Interviewer: The target is a Streptomyces alpha/beta hydrolase family protein.

Target sequence: MGGGVVYNTLVVAPGLFDAAVAYAPVSARPEENIDHFQRPNGDPVVTEIEERHGTPEENPGFWRGVTPLSYVDRVTEPLLIQHGSADDTCPPEWSREAAAAFEEAGKDVELRTVPGEGHIFGPKWASSMDVTEAFLARHLR

Starting binder: RFVLIELAGRAFIFDLTDDDKVKLIVPGDIPDDFVIDDEVKDDLKYLQENFPNPPYPPGDPSPEFYERFAAQMKARLERIQAELNAEKQ

Designer: All structures and binding effects here are computed estimates that only experiments could confirm.

Interviewer: The first trial is p.Phe34Ile/p.Asn50Tyr. Binder Phe34 rests on target Leu16, and Asn50 grazes target Ile49. Is it worth pursuing?

Designer: Not for binding, which is predicted to be unchanged. Ile34 keeps the hydrophobic contact, and Tyr50 lies against target Glu48 and Ile49 without evident benefit.

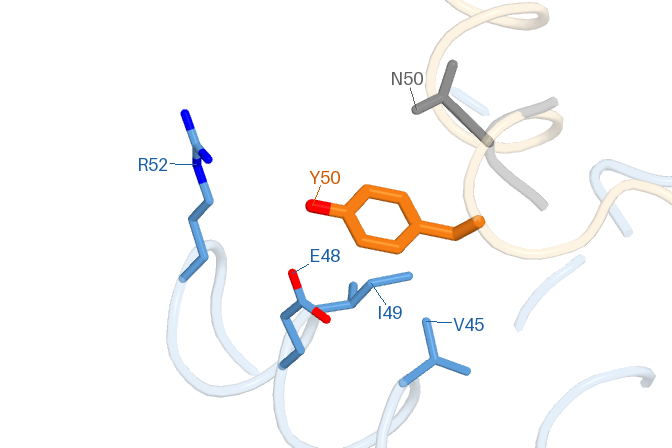
Binder p.Asn50Tyr near target Glu48 and Ile49, with the old side chain gray, the new one orange and target residues blue. Throughout, dashed lines are the polar contacts of just the one model drawn; only those that persist from model to model count as bonds in the text.

Interviewer: Next is p.Leu44Ile/p.Arg76Leu. Leu44 brushes target Asn8 and Val12, while Arg76 forms salt bridges with target Asp130 and Glu133. Tighter or looser binding?

Designer: Neither, as modelled. Ile44 only skims Val12. Leu76 gives up the bridges but packs against target Met129, Thr132 and Glu133, which may compensate.

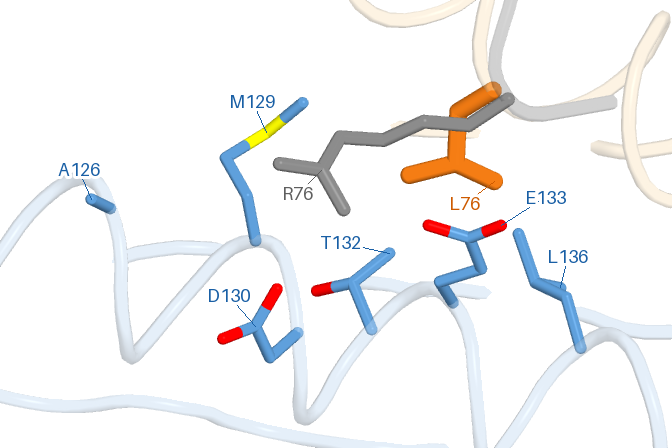
Binder p.Arg76Leu beside target Met129, Asp130 and Glu133.

Interviewer: In p.Ala8Tyr/p.Leu84Ile, the original Ala8 hardly reaches target Tyr23 and Ile120, and Leu84 contacts target Leu140 and Arg141. Does this weaken binding?

Designer: No, it is predicted to strengthen it, and this becomes the baseline. Ile84 keeps the same partners. Tyr8, just past the binder's first strand, packs against target Tyr23, Ala24 and Ile120, pairs backbones with Tyr23, and hydrogen-bonds to the Phe121 backbone. The ring plausibly fills space alanine left empty, though neither substitution is tested alone.

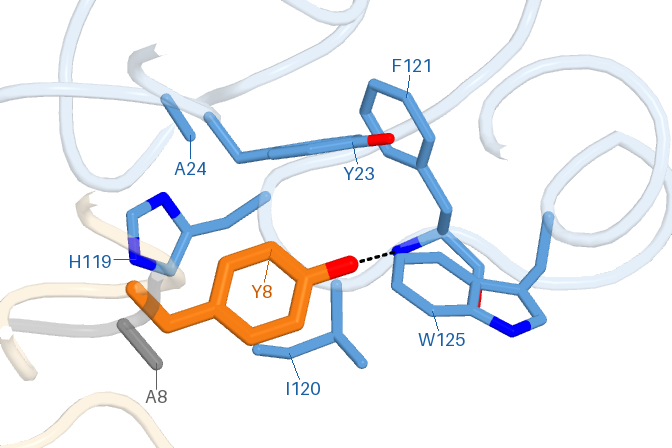
Binder p.Ala8Tyr among target Tyr23, Ala24, Ile120 and Phe121.

Interviewer: Now p.Phe2Tyr/p.Asn53Lys. Phe2 sits on target Phe17 and bonds through its backbone to target Asp18; Asn53 hydrogen-bonds to target Met1's backbone. Gain or loss?

Designer: The prediction is a wash. Tyr2 preserves the ring contact and backbone bonds. Lys53 drops the Met1 bond, apparently at little cost.

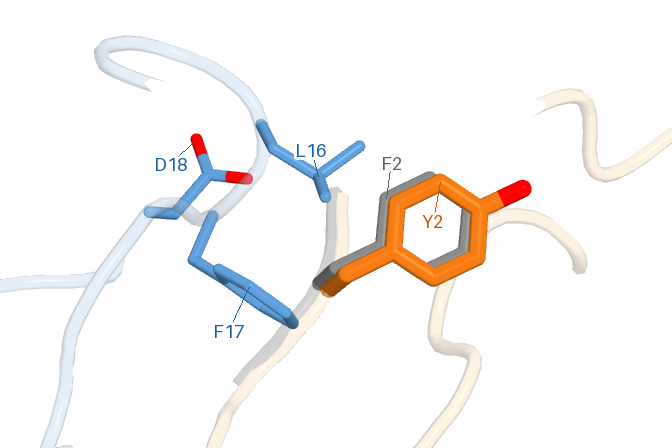
Binder p.Phe2Tyr beside target Phe17 and Asp18.

Interviewer: Is p.Ile5Trp/p.Gln72Phe worth pursuing? Ile5, in the first strand, contacts target Val21 and Tyr23, and Gln72 skims target Met129.

Designer: No, predicted binding is far worse. Trp5 additionally reaches target Met129, Thr132 and Leu136, and Phe72 also presses on Met129. The rings may crowd the space where the binder's strand and second helix meet the target. The binder loop at positions 51 to 54 loses contacts too.

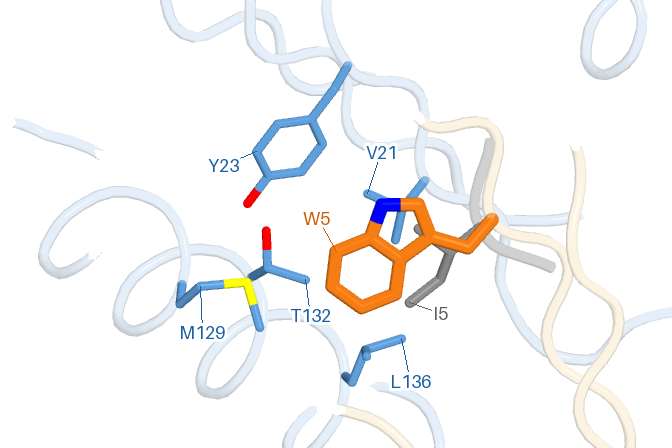
Binder p.Ile5Trp among target Val21, Tyr23, Met129, Thr132 and Leu136.

Interviewer: Take p.Phe34Ile/p.Leu47Trp. Baseline Phe34 touches target Ala13, Gly15 and Leu16; Leu47, in the first helix, touches target Gly2, Pro30 and Val66. Tighter or looser?

Designer: About the same, computationally. Ile34 retains only Leu16, and Trp47 trades Gly2 for target Trp63. Neighboring loop contacts disappear, perhaps offsetting the larger hydrophobic surface.

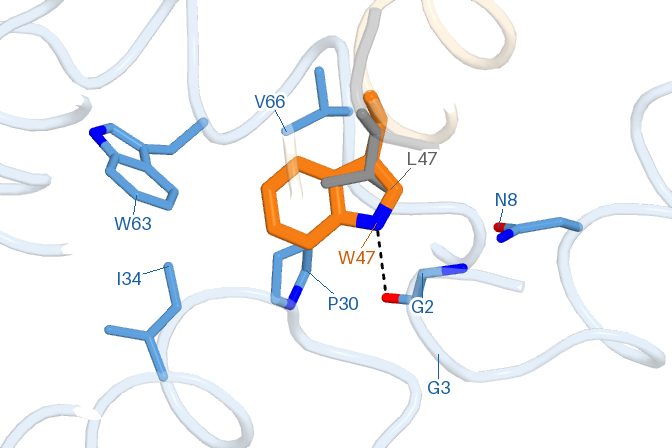
Binder p.Leu47Trp near target Pro30, Trp63 and Val66.

Interviewer: Does p.Ile30Met/p.Phe51Leu weaken binding? Ile30 has no lasting target contact, while Phe51 meets target Pro30, Ile34, Ile49, Phe62 and Trp63.

Designer: No, predicted binding looks unaffected. Met30 grazes target Leu16, and Leu51 keeps only Ile34. The contacts don't explain why losing so much packing is tolerated.

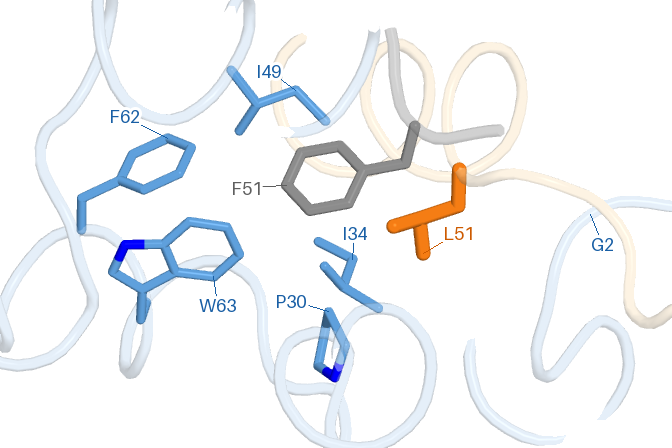
Binder p.Phe51Leu near target Pro30, Ile34, Phe62 and Trp63.

Interviewer: Then comes p.Leu44Ala/p.Leu47Glu, replacing leucines that lie against target Val12 and against target Gly2, Pro30 and Val66, respectively. Gain or loss?

Designer: Seemingly neither, in the models. Ala44 scarcely reaches Val12, while Glu47 hydrogen-bonds to the backbone of target Gly2 and Gly3. Polar contacts may stand in for lost packing.

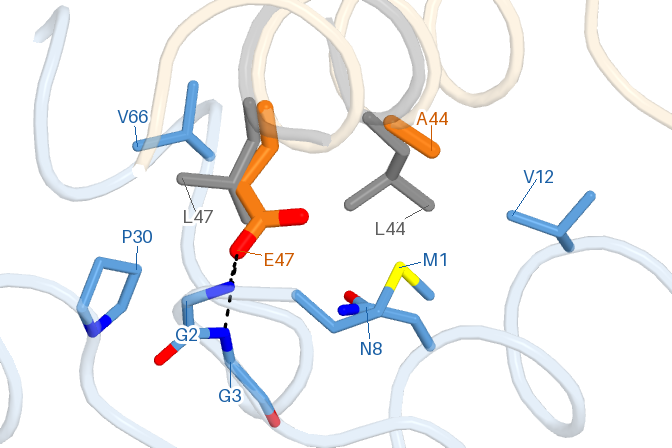
Binder p.Leu44Ala/p.Leu47Glu near target Gly2, Gly3, Val12 and Val66.

Interviewer: Is p.Ala11Glu/p.Phe34Trp worth pursuing? Ala11, in the second strand, brushes target Val5, and Phe34 covers the target loop around Leu16.

Designer: Not for binding; no change is predicted. Glu11 leans on Val5, and Trp34 contacts only Leu16. Like isoleucine, tryptophan may simply supply an adequate hydrophobic partner.

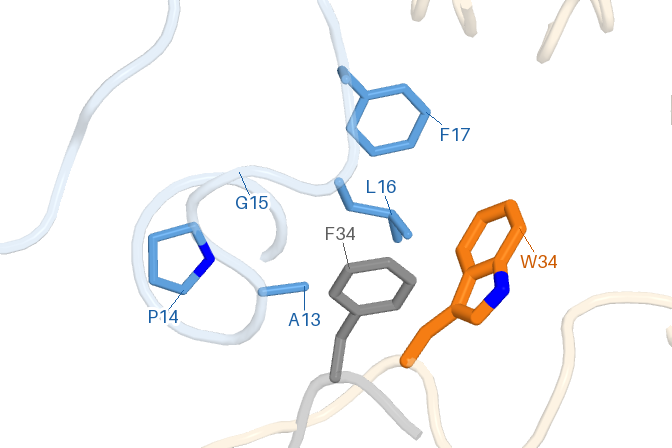
Binder p.Phe34Trp beside target Ala13, Gly15 and Leu16.

Interviewer: In p.Pro31Lys/p.Ile80Val, Pro31 starts without a stable target contact, while Ile80, in the second helix, meets target Glu133, Leu136, Ala137 and Leu140. Tighter or looser?

Designer: Neither, by prediction. Lys31 stays uninvolved. The shorter Val80 loses both leucines, suggesting some slack here.

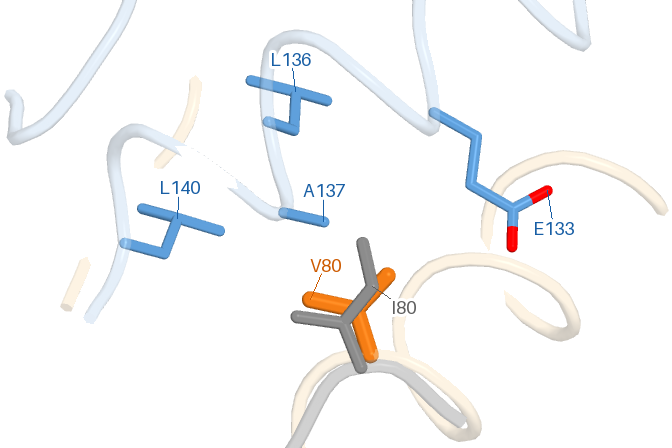
Binder p.Ile80Val facing target Glu133, Leu136, Ala137 and Leu140.

Interviewer: Does p.Arg1Lys/p.Pro57Lys weaken binding? Arg1 touches target Asp18 and hydrogen-bonds to target Leu140's backbone; Pro57 contacts target Thr89 and His119.

Designer: No, modelled binding holds steady. Lys1 preserves the positive charge and both interactions, which probably explains its tolerance. Lys57 keeps only Thr89.

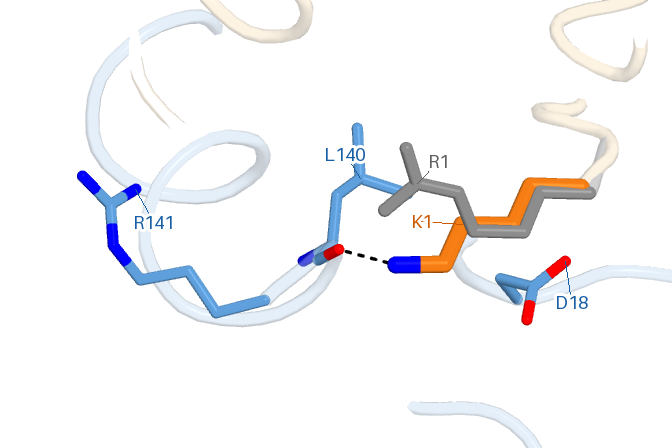
Binder p.Arg1Lys near target Asp18 and Leu140.

Interviewer: Consider p.Leu4Glu/p.Leu47Phe. Leu4 packs against target Val6, Thr9 and Phe17 and pairs backbones with target Ala19 and Val21. Leu47 meets target Gly2, Pro30 and Val66. Gain or loss?

Designer: A computed wash. Glu4 keeps its contacts and adds a hydrogen bond to Thr9, possibly offsetting the cost of a charge among hydrophobic neighbors. Phe47 retains Pro30 and Val66.

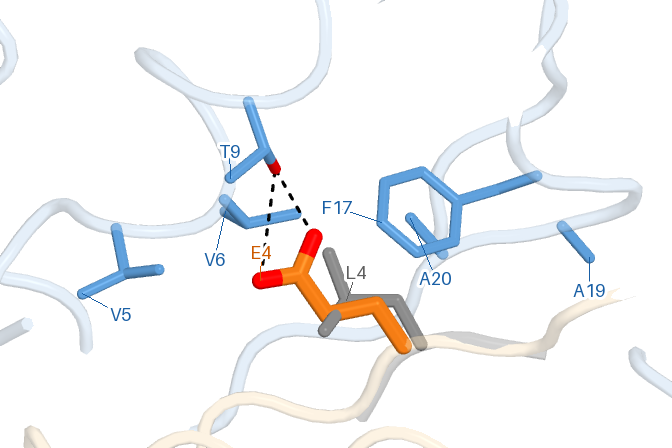
Binder p.Leu4Glu among target Val6, Thr9 and Phe17.

Interviewer: Is p.Leu47Glu/p.Asn50Val worth pursuing? Leu47 again starts on target Gly2, Pro30 and Val66, with Asn50 grazing target Ile49.

Designer: Not for predicted binding, which stays level. Glu47 hydrogen-bonds to target Asn8 and the Gly3 backbone, and Val50 settles against Ile49. Position 47 seems to accept either polar or hydrophobic interactions.

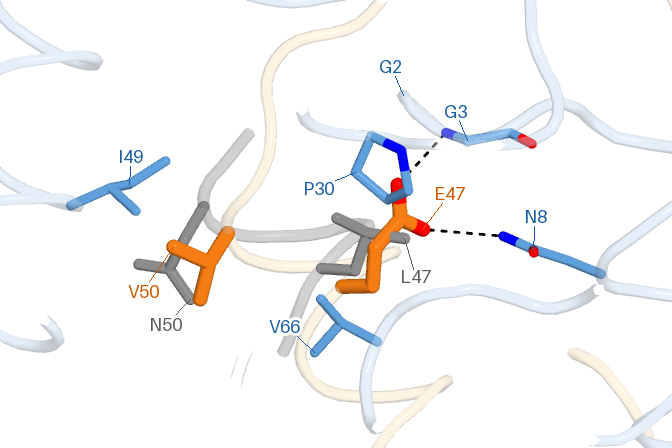
Binder p.Leu47Glu/p.Asn50Val near target Gly3, Asn8, Ile49 and Val66.

Interviewer: Now p.Phe2Tyr/p.Asn50Phe. Phe2 engages target Phe17 and Asp18, and Asn50 only skims target Ile49. Tighter or looser?

Designer: Tighter, as predicted, making this the baseline. Tyr2 repeats phenylalanine's contacts, while Phe50 nestles among target Ile49, His53, Phe62 and Val66. Covering that largely hydrophobic patch is the likelier explanation, since tyrosine and valine at position 50 never settled beyond its Ile49 edge. Still, no variant isolates Phe50.

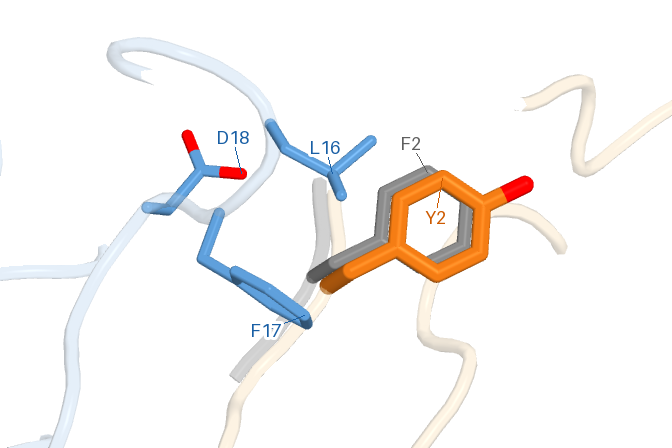
Binder p.Phe2Tyr alongside target Leu16, Phe17 and Asp18.

Interviewer: Does p.Val40Phe/p.Gly59Tyr weaken binding? Val40 lightly touches target Val12 and Ala13, and Gly59 grazes target Ile120.

Designer: Yes, according to the prediction. Phe40 meets target Val12, Tyr71 and Arg74, and Tyr59 rests on Ile120, while binder Leu44 loses target Thr9. The added contacts don't explain the decline; perhaps the bulk shifts the first helix, or the loop needs glycine's flexibility.

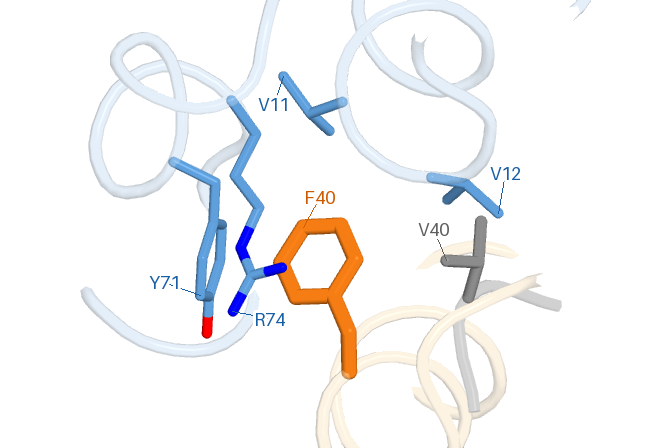
Binder p.Val40Phe near target Val12, Tyr71 and Arg74, with the old binder laid onto the new pose.

Interviewer: In p.Leu7Val/p.Ile30Phe, Leu7 starts against target Tyr23 and Trp125, and Ile30 has no consistent target contact. Gain or loss?

Designer: A predicted loss. Val7 keeps both partners and Phe30 gains none, but binder Tyr8 stops packing against Tyr23, and binder Phe50 loses target His53. Shorter, branched valine may support the strand's end less well, though Phe30 could act indirectly.

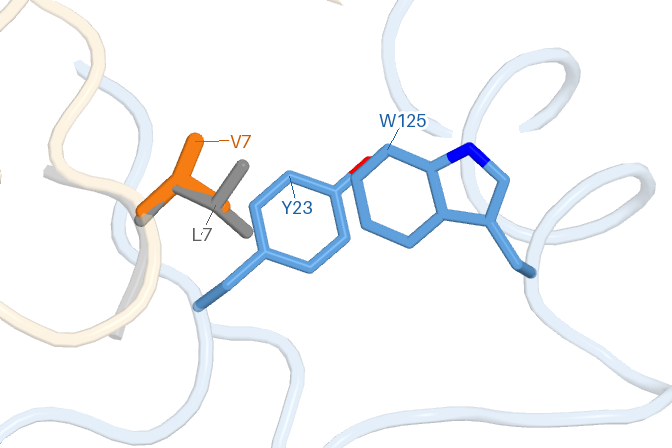
Binder p.Leu7Val beside target Tyr23 and Trp125.

Interviewer: Which design comes out best?

Designer: The one carrying p.Phe2Tyr/p.Ala8Tyr/p.Asn50Phe/p.Leu84Ile. It is predicted to bind far better than the start, with a confidently modelled interface.

Final binder: RYVLIELYGRAFIFDLTDDDKVKLIVPGDIPDDFVIDDEVKDDLKYLQEFFPNPPYPPGDPSPEFYERFAAQMKARLERIQAEINAEKQ

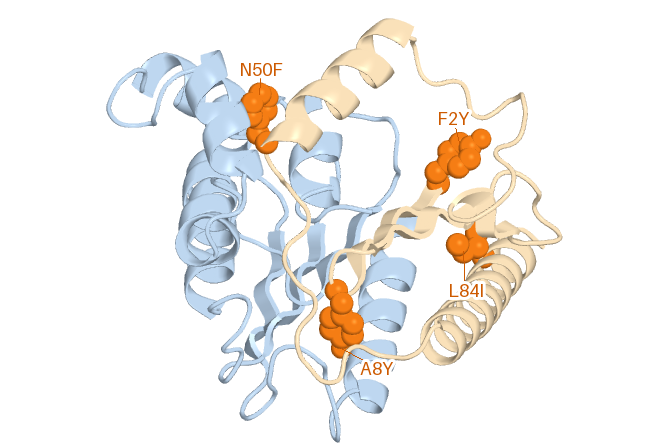
The final complex, with the target pale blue, the binder pale orange and side chains that differ from the start as orange spheres.

Interviewer: What does this target want from a binder?

Designer: The predictions favor a first strand that pairs backbones with target Asp18 through Tyr23, with medium-sized hydrophobic side chains at binder positions 5 and 7. They favor tyrosine at 8, able to both pack and hydrogen-bond near target Tyr23 and Phe121, and phenylalanine at 50 against target Ile49, His53, Phe62 and Val66.

The binder's second helix lays hydrophobic positions 69, 73, 80 and 84 along the target from Trp125 to Leu140, flanked by salt bridges to target Asp130, Glu133 and Arg141, although Arg76 appears replaceable. Binder positions 34, 44 and 47 tolerate variety.

The predictions disfavor large rings at 5 and 72 together, or at 40 and 59 together, and valine at 7 combined with phenylalanine at 30. Extra contact alone does not ensure better predicted binding.